# A nanobody against cellulose synthase subunit D

The target is cellulose synthase subunit D from Nevskiaceae.

Target sequence: MPEEARSQMDPRSLDYLKQRRPSETVEPLLRALSAELATQVPEGQLRALAYLAGRRFGTQQSIGEIRTLVEFEAFANDVLGRLDWGWMSIEEGTGAVDILHGCAPLQRWFGDGGVPWAPGFFEGMYAEWMRQLGAGERLDVRQILGGTGSAEVMRFRLAHESSFGQ

Starting nanobody, numbered sequentially like the target: QVQLVESGGGVVQAGGSLRLSCAASGSTSNIRVAAWYRQAPGNVRRLVAAIPVVLGITNYEDSVRGRFTISRDNAENTVSLQMNSLKPEDTAIYYCNVKVLSGGRGDEYDSWGQGTQVTVSS

Here is the predicted structure of the unmutated complex.
Amino acid sequence: MPEEARSQMDPRSLDYLKQRRPSETVEPLLRALSAELATQVPEGQLRALAYLAGRRFGTQQSIGEIRTLVEFEAFANDVLGRLDWGWMSIEEGTGAVDILHGCAPLQRWFGDGGVPWAPGFFEGMYAEWMRQLGAGERLDVRQILGGTGSAEVMRFRLAHESSFGQ
Amino acid sequence: QVQLVESGGGVVQAGGSLRLSCAASGSTSNIRVAAWYRQAPGNVRRLVAAIPVVLGITNYEDSVRGRFTISRDNAENTVSLQMNSLKPEDTAIYYCNVKVLSGGRGDEYDSWGQGTQVTVSS
Repeated sequence: MPEEARSQMDPRSLDYLKQRRPSETVEPLLRALSAELATQVPEGQLRALAYLAGRRFGTQQSIGEIRTLVEFEAFANDVLGRLDWGWMSIEEGTGAVDILHGCAPLQRWFGDGGVPWAPGFFEGMYAEWMRQLGAGERLDVRQILGGTGSAEVMRFRLAHESSFGQ
Repeated sequence: QVQLVESGGGVVQAGGSLRLSCAASGSTSNIRVAAWYRQAPGNVRRLVAAIPVVLGITNYEDSVRGRFTISRDNAENTVSLQMNSLKPEDTAIYYCNVKVLSGGRGDEYDSWGQGTQVTVSS
């Protein structure tokens, strides 16, 4: 039972999966395209392109008049839920805001080869939404590896760009 | 509409401290970002510090980071700038600013105070 130590799936992920209605019409196309891109384009460039695509998507899904992080969570979860892109939650910290994002279908869409770069899309999407909430030019959103306790949950951090090291 | 009144400016010796205060009135629930700007003689108005209402993550001009602290009191609708370790180059007119949501489509406008003079003597 080696998976049981990692089977402490977040309860929010369990609830999401129980109600999900998957569509598989585009997955073979996305997987084939992702595989070819991985042979043609360096991973760092793919992640940068994904980030820009995420910012473009975030612009198209404008936040409007949101006055609290609870209202932002509701907006974001409405967008994600309509698209079957998983769930998200906010954790506030000193000088930073963390975003947990579970059940994003990145492996299903892009295969294992997409997992290293495809999270860049959500970095860009969240960065744009944070900008709309008033984040200054020197704040950015980047994935933080580890520390979620569940393999299907990603962590993204909004913080001053200098806090991410080089 | 939001109206802003600054106070707390004055003359202080280098190394000293001042606390600027900005009282906001009117439709204050629509404020998205509160900020302090400054304008030295012969220069353009520049951002000093900003605090977004929803996110709460402050931004500072590099030259004031670690010396100035912006803060906001929602109950009293005030935005303050604590200025420590003041230098002669901090001499300027300091302006309170808010970015205010107008309508429901993310339209914004700026509202400005009249400014308060800060003079740091050597």

None of these binders was made or assayed, so every structure and binding effect is a prediction.

## Round 1: Asn30Phe

In the binder's CDR1, Asn30 hydrogen-bonds to target Arg67. The calculation favors Asn30Phe, which becomes the reference. The ring rests against target Glu65, and binder Glu108 gains a salt bridge to target Arg131. Together these probably outweigh the lost hydrogen bond.

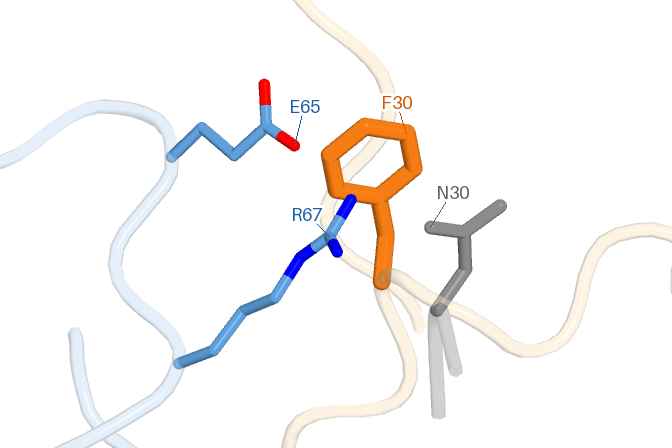
Asn30Phe near target Glu65 and Arg67, with the old side chain gray, the new one orange and target residues blue. In every panel, a dashed line is a polar contact in that particular model; the text follows the consensus of the predictions, so the two can differ.

## Round 2: Val54Ile

Val54, in CDR2, lies against target Arg67, Thr68, Leu69 and Leu133. The calculation is indifferent to Val54Ile, so valine stays. Isoleucine keeps these contacts and reaches target Ile66, suggesting room for an extra carbon but little reward for it.

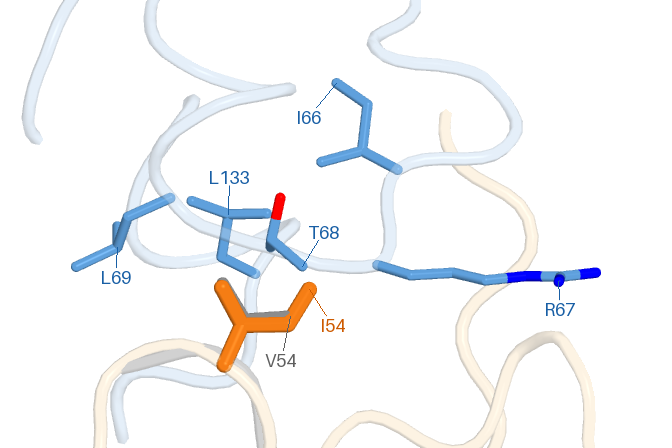
Val54Ile with target Ile66, Arg67, Thr68, Leu69 and Leu133.

## Round 3: Phe30Tyr, Leu55Tyr and Ile57Phe

Phe30 touches target Glu65. In CDR2, Leu55 meets target Met130, Leu133, Ala135 and Leu158, while Ile57 covers target Gly95, Ala96, Val97, Leu139 and Leu158. The combination is strongly disfavored and yields no reliable binding geometry. Rings may crowd the hydrophobic patch under CDR2, but no individual mutation can be blamed.

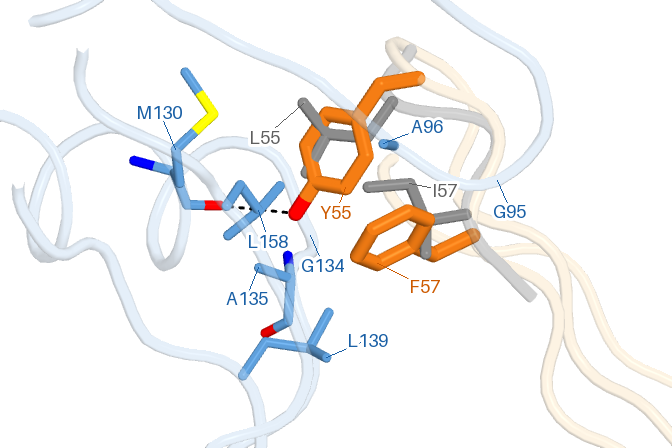
Leu55Tyr and Ile57Phe near target Ala96, Met130, Ala135, Leu139 and Leu158.

## Round 4: Val54Trp

Tryptophan replaces the valine lodged between target residues 67–69 and Leu133. The calculation strongly disfavors it and cannot place the binder with confidence. The indole is probably too bulky for this space.

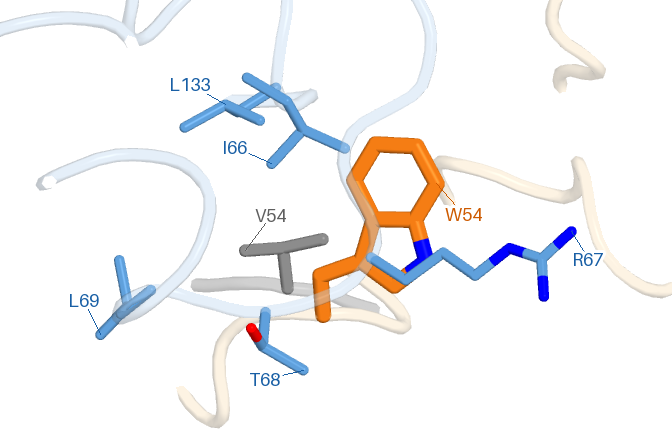
Val54Trp laid onto the earlier pose, with target residues 66–69 and Leu133.

## Round 5: Val54Asp

Aspartate puts a charge where Val54 meets target Leu69 and Leu133. It is heavily disfavored, leaving no dependable pose. Although target Arg67 is nearby, stripping water from a carboxylate beside leucines is likely too costly.

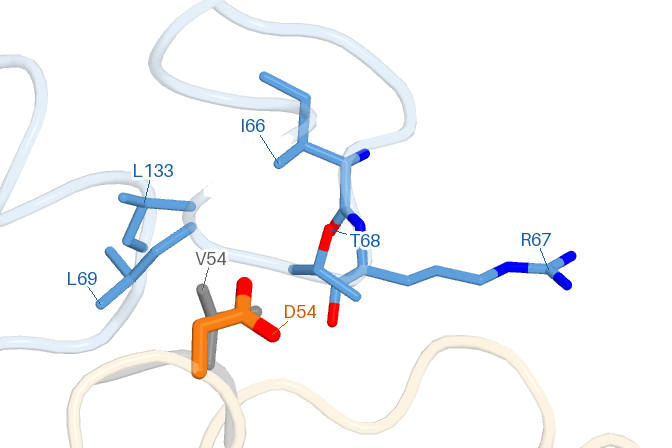
Val54Asp laid onto the earlier pose, with target residues 66–69 and Leu133.

## Round 6: Ile57Leu

Ile57 spans target residues 95–97, Leu139 and Leu158, mostly on strands. Its isomer leucine is neither favored nor disfavored, and the reference stands. Only the Leu139 contact disappears, so this surface seems to accept either aliphatic shape.

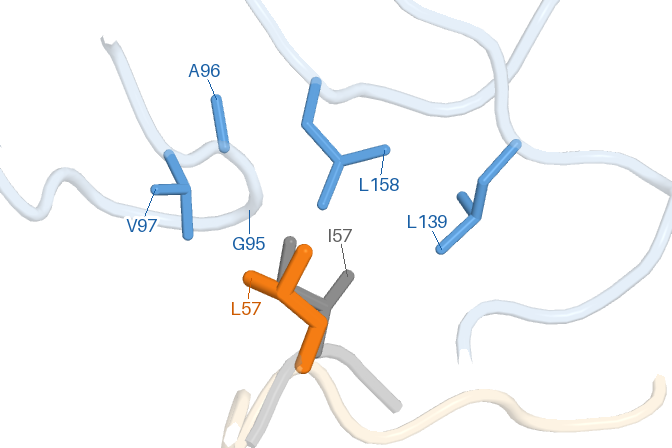
Ile57Leu with target Gly95, Ala96, Val97, Leu139 and Leu158.

## Round 7: Asn59Tyr

Asn59, in CDR2, only grazes target Arg138 and His160. Asn59Tyr is strongly favored by the calculation and joins Phe30 in the reference. Tyrosine packs against both residues, whose flat groups make good partners for a ring. Target His160 also gains a contact with binder Ile57 and a hydrogen bond to the backbone of binder Thr58, while binder Ser29 bonds to target Arg67. The larger side chain probably seats this edge of the interface more snugly.

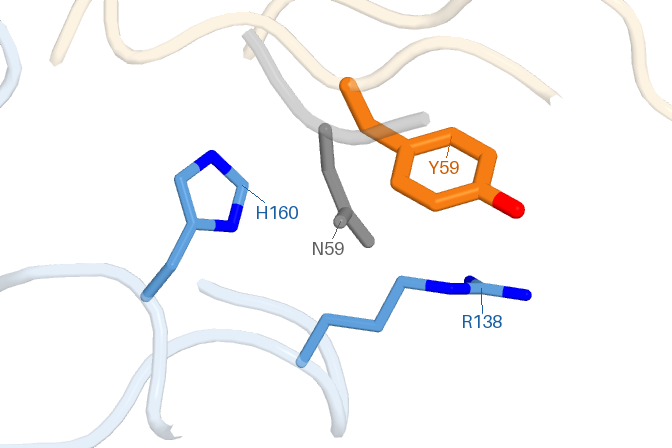
Asn59Tyr with target Arg138 and His160.

## Round 8: Arg105Asp

Arg105, in CDR3, leans on Thr59 in a target helix. Reversing its charge makes no appreciable difference, and arginine is retained. Aspartate scarcely reaches Thr59, and binder Ile57 and Thr58 lose their links to target His160. The contacts do not explain why these losses go unpenalized.

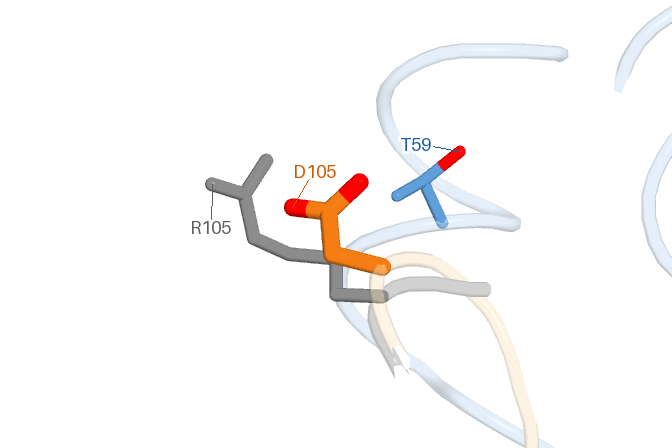
Arg105Asp with target Thr59.

## Round 9: Arg32Asn

In the reference, Arg32 of CDR1 hydrogen-bonds to the target backbone at Gly64, Ile66 and Gln132 and touches target Leu133. The calculation disfavors Arg32Asn. Of those interactions, asparagine keeps only the Gln132 bond. The binder shifts, its Phe30 moves from target Gly64 toward Arg67, and its Ile57 and Thr58 release target His160. Arginine's reach and many hydrogen-bond donors are probably needed to bridge the target's loop and helix.

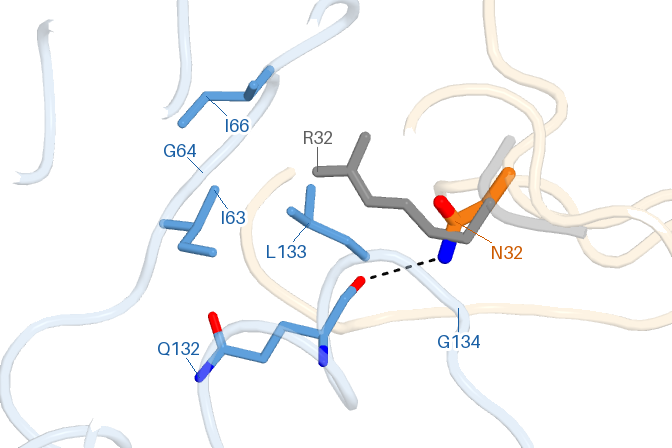
Arg32Asn with target Gly64, Ile66, Gln132 and Leu133.

## Round 10: Val54Leu

Leucine replaces the valine that contacts target residues 67–69 and Leu133. This mutation is strongly disfavored. Leu54 keeps Arg67 and Thr68 but loses both target leucines, and binder Ser29, Phe30 and Ile57 also shed contacts. Since the equally large isoleucine is tolerated, shape is the likely cause: valine and isoleucine branch at the beta carbon, leucine one carbon farther out.

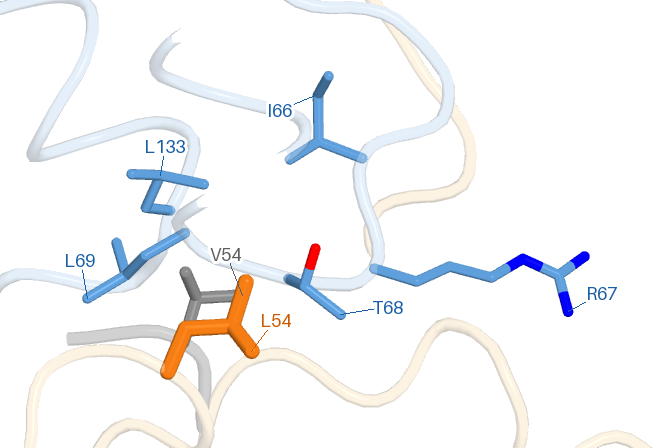
Val54Leu with target residues 66–69 and Leu133.

## Round 11: Ser29Glu, Thr58Arg and Leu101Val

Ser29 hydrogen-bonds to target Arg67, and the Thr58 backbone to target His160. Leu101, in CDR3, brushes target Arg131, Gln132 and Gly134. The calculation disfavors the set. Glu29 forms no salt bridge with Arg67, Arg58 has no stable partner, and Val101 merely skims target Gly64 and Glu65. A new backbone bond from binder Gly103 to Glu65 apparently cannot offset the losses, though each mutation's share is unknown.

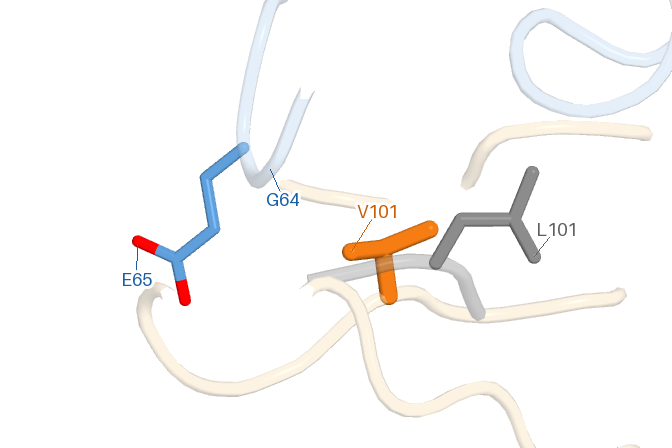
Leu101Val with target Gly64 and Glu65, the old binder laid onto the new pose.

## Round 12: Leu55Ile, Val100Lys and Leu101Ile

Leu55 now touches target Leu133, Ala135 and Leu158. In CDR3, Val100 has no lasting target contact, and Leu101 sits loosely near target Gln132. Favored by the calculation, these mutations all enter the reference. Ile55 adds target Met130, Ile101 settles onto Gln132, and Lys100 stays clear of the target. Binder Ser29 switches its hydrogen bond from target Arg67 to Glu65. Closer packing is a plausible explanation, but no mutation is tested alone.

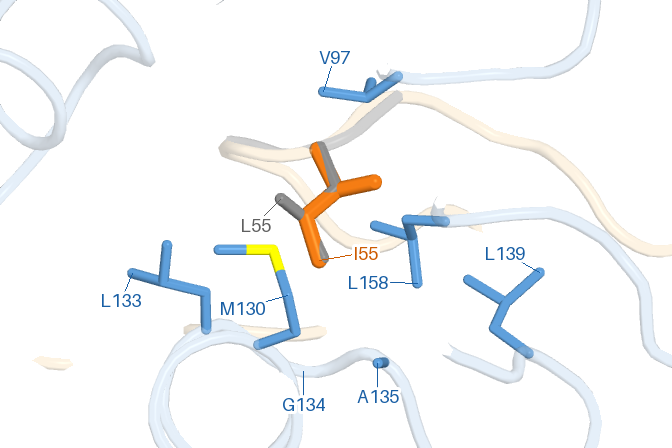
Leu55Ile with target Met130, Leu133, Ala135 and Leu158.

## Round 13: Arg105Asp

In this reference, Arg105 lies near the like charge of target Arg55. Arg105Asp again leaves the prediction essentially unchanged and is not adopted. Aspartate finds no steady partner, which suggests that the repulsion it removes matters little.

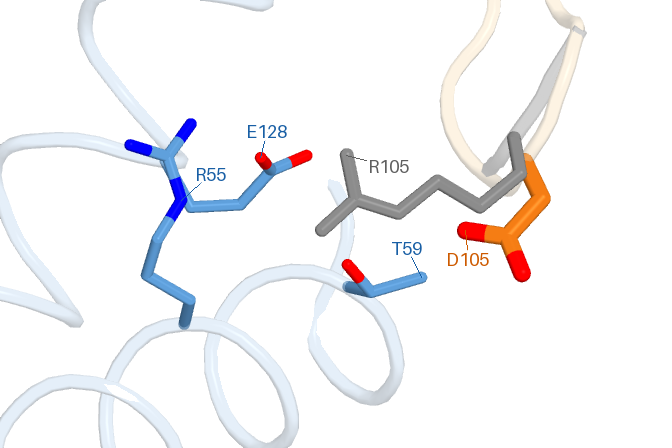
Arg105Asp with target Arg55, Thr59 and Glu128.

## Round 14: Asp110Ser

Asp110, in CDR3, makes no consistent contact with the target. The calculation shows no preference for serine, so aspartate remains. Ser110 is equally detached, which probably explains why the charge is dispensable.

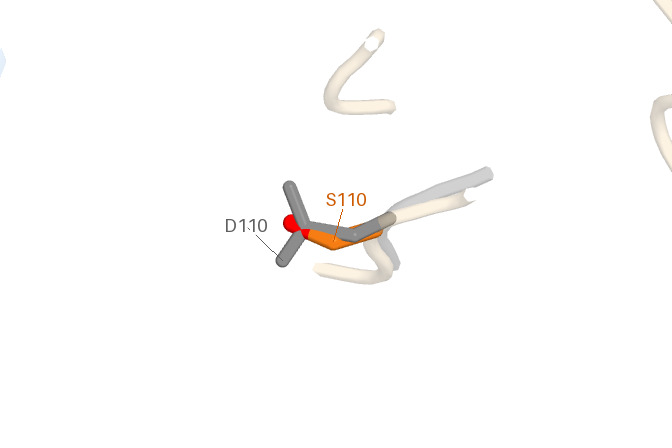
Asp110Ser, with no target residue close enough to draw.

## Round 15: Val54Phe

Val54 now nestles against target residues 66–69 and Leu133. Phenylalanine here is heavily disfavored by the calculation. It retains only Arg67, while binder Ile55 loses target Met130 and binder Ile57 and Thr58 lose target His160. The ring probably cannot fit and displaces its CDR2 neighbors.

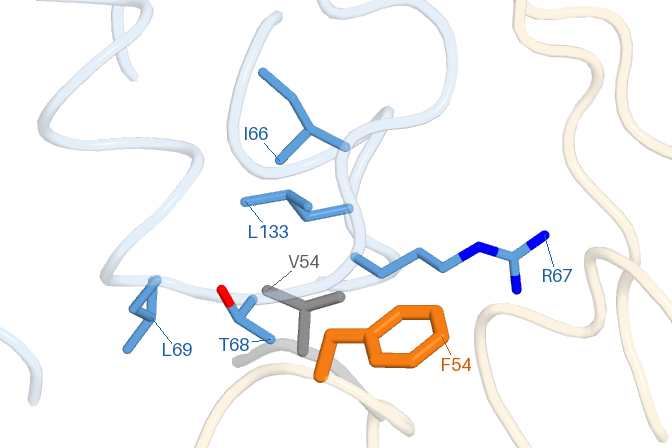
Val54Phe with target residues 66–69 and Leu133.

## Round 16: Phe30Trp, Ile57Leu and Gly104Phe

Phe30 rests on target Gly64 and Glu65, and Ile57 on target Gly95, Ala96, Leu139, Leu158 and His160. Gly104, in CDR3, passes lightly by target Thr59 and Arg131. The calculation strongly disfavors this combination. Trp30 has no steady contact, Leu57 trades His160 for Val97, and Phe104 only grazes Thr59. Binder Ser102 and Arg105 pick up target Arg131, but binder Arg32, Thr58 and Tyr59 each lose an interaction. Ile57Leu alone is neutral in an earlier background, so the new rings are the likelier cause, though neither is isolated.

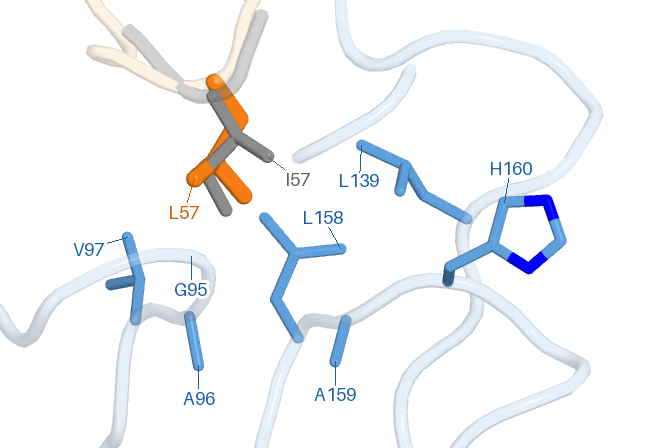
Ile57Leu with target residues 95–97, Leu139, Leu158 and His160.

## What the target wants

The best design is the reference from round 12, carrying Asn30Phe, Leu55Ile, Asn59Tyr, Val100Lys and Leu101Ile. The calculation strongly favors it over the start and models its interface with confidence.

Final sequence: QVQLVESGGGVVQAGGSLRLSCAASGSTSFIRVAAWYRQAPGNVRRLVAAIPVVIGITYYEDSVRGRFTISRDNAENTVSLQMNSLKPEDTAIYYCNVKKISGGRGDEYDSWGQGTQVTVSS

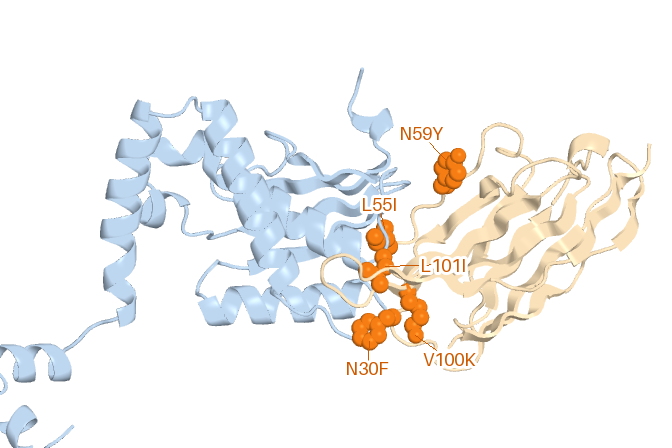
The final complex, with the target pale blue, the binder pale orange and side chains that differ from the start as orange spheres.

The predictions favor an aliphatic CDR2 core. Binder position 54 calls for valine or isoleucine against target Leu69 and Leu133. Isoleucine at 55 and isoleucine or leucine at 57 suit the adjoining hydrophobic patch around target Leu158. Tyrosine at 59, against target Arg138 and His160, gives the largest predicted gain from a single mutation.

In CDR1, the predictions favor phenylalanine at 30, beside target Gly64 and Glu65, and arginine at 32 to reach the target backbone. CDR3 contributes Ile101 on target Gln132 and salt bridges from Asp107 and Glu108 to target Arg131, while the charge changes tried at binder positions 105 and 110 matter little.

The calculation argues against leucine, aspartate or the aromatic rings tried at 54, and against shortening Arg32 to asparagine. Rings at 55, 57 and 104 and larger residues at 30 also warrant caution, although they are disfavored only in combinations.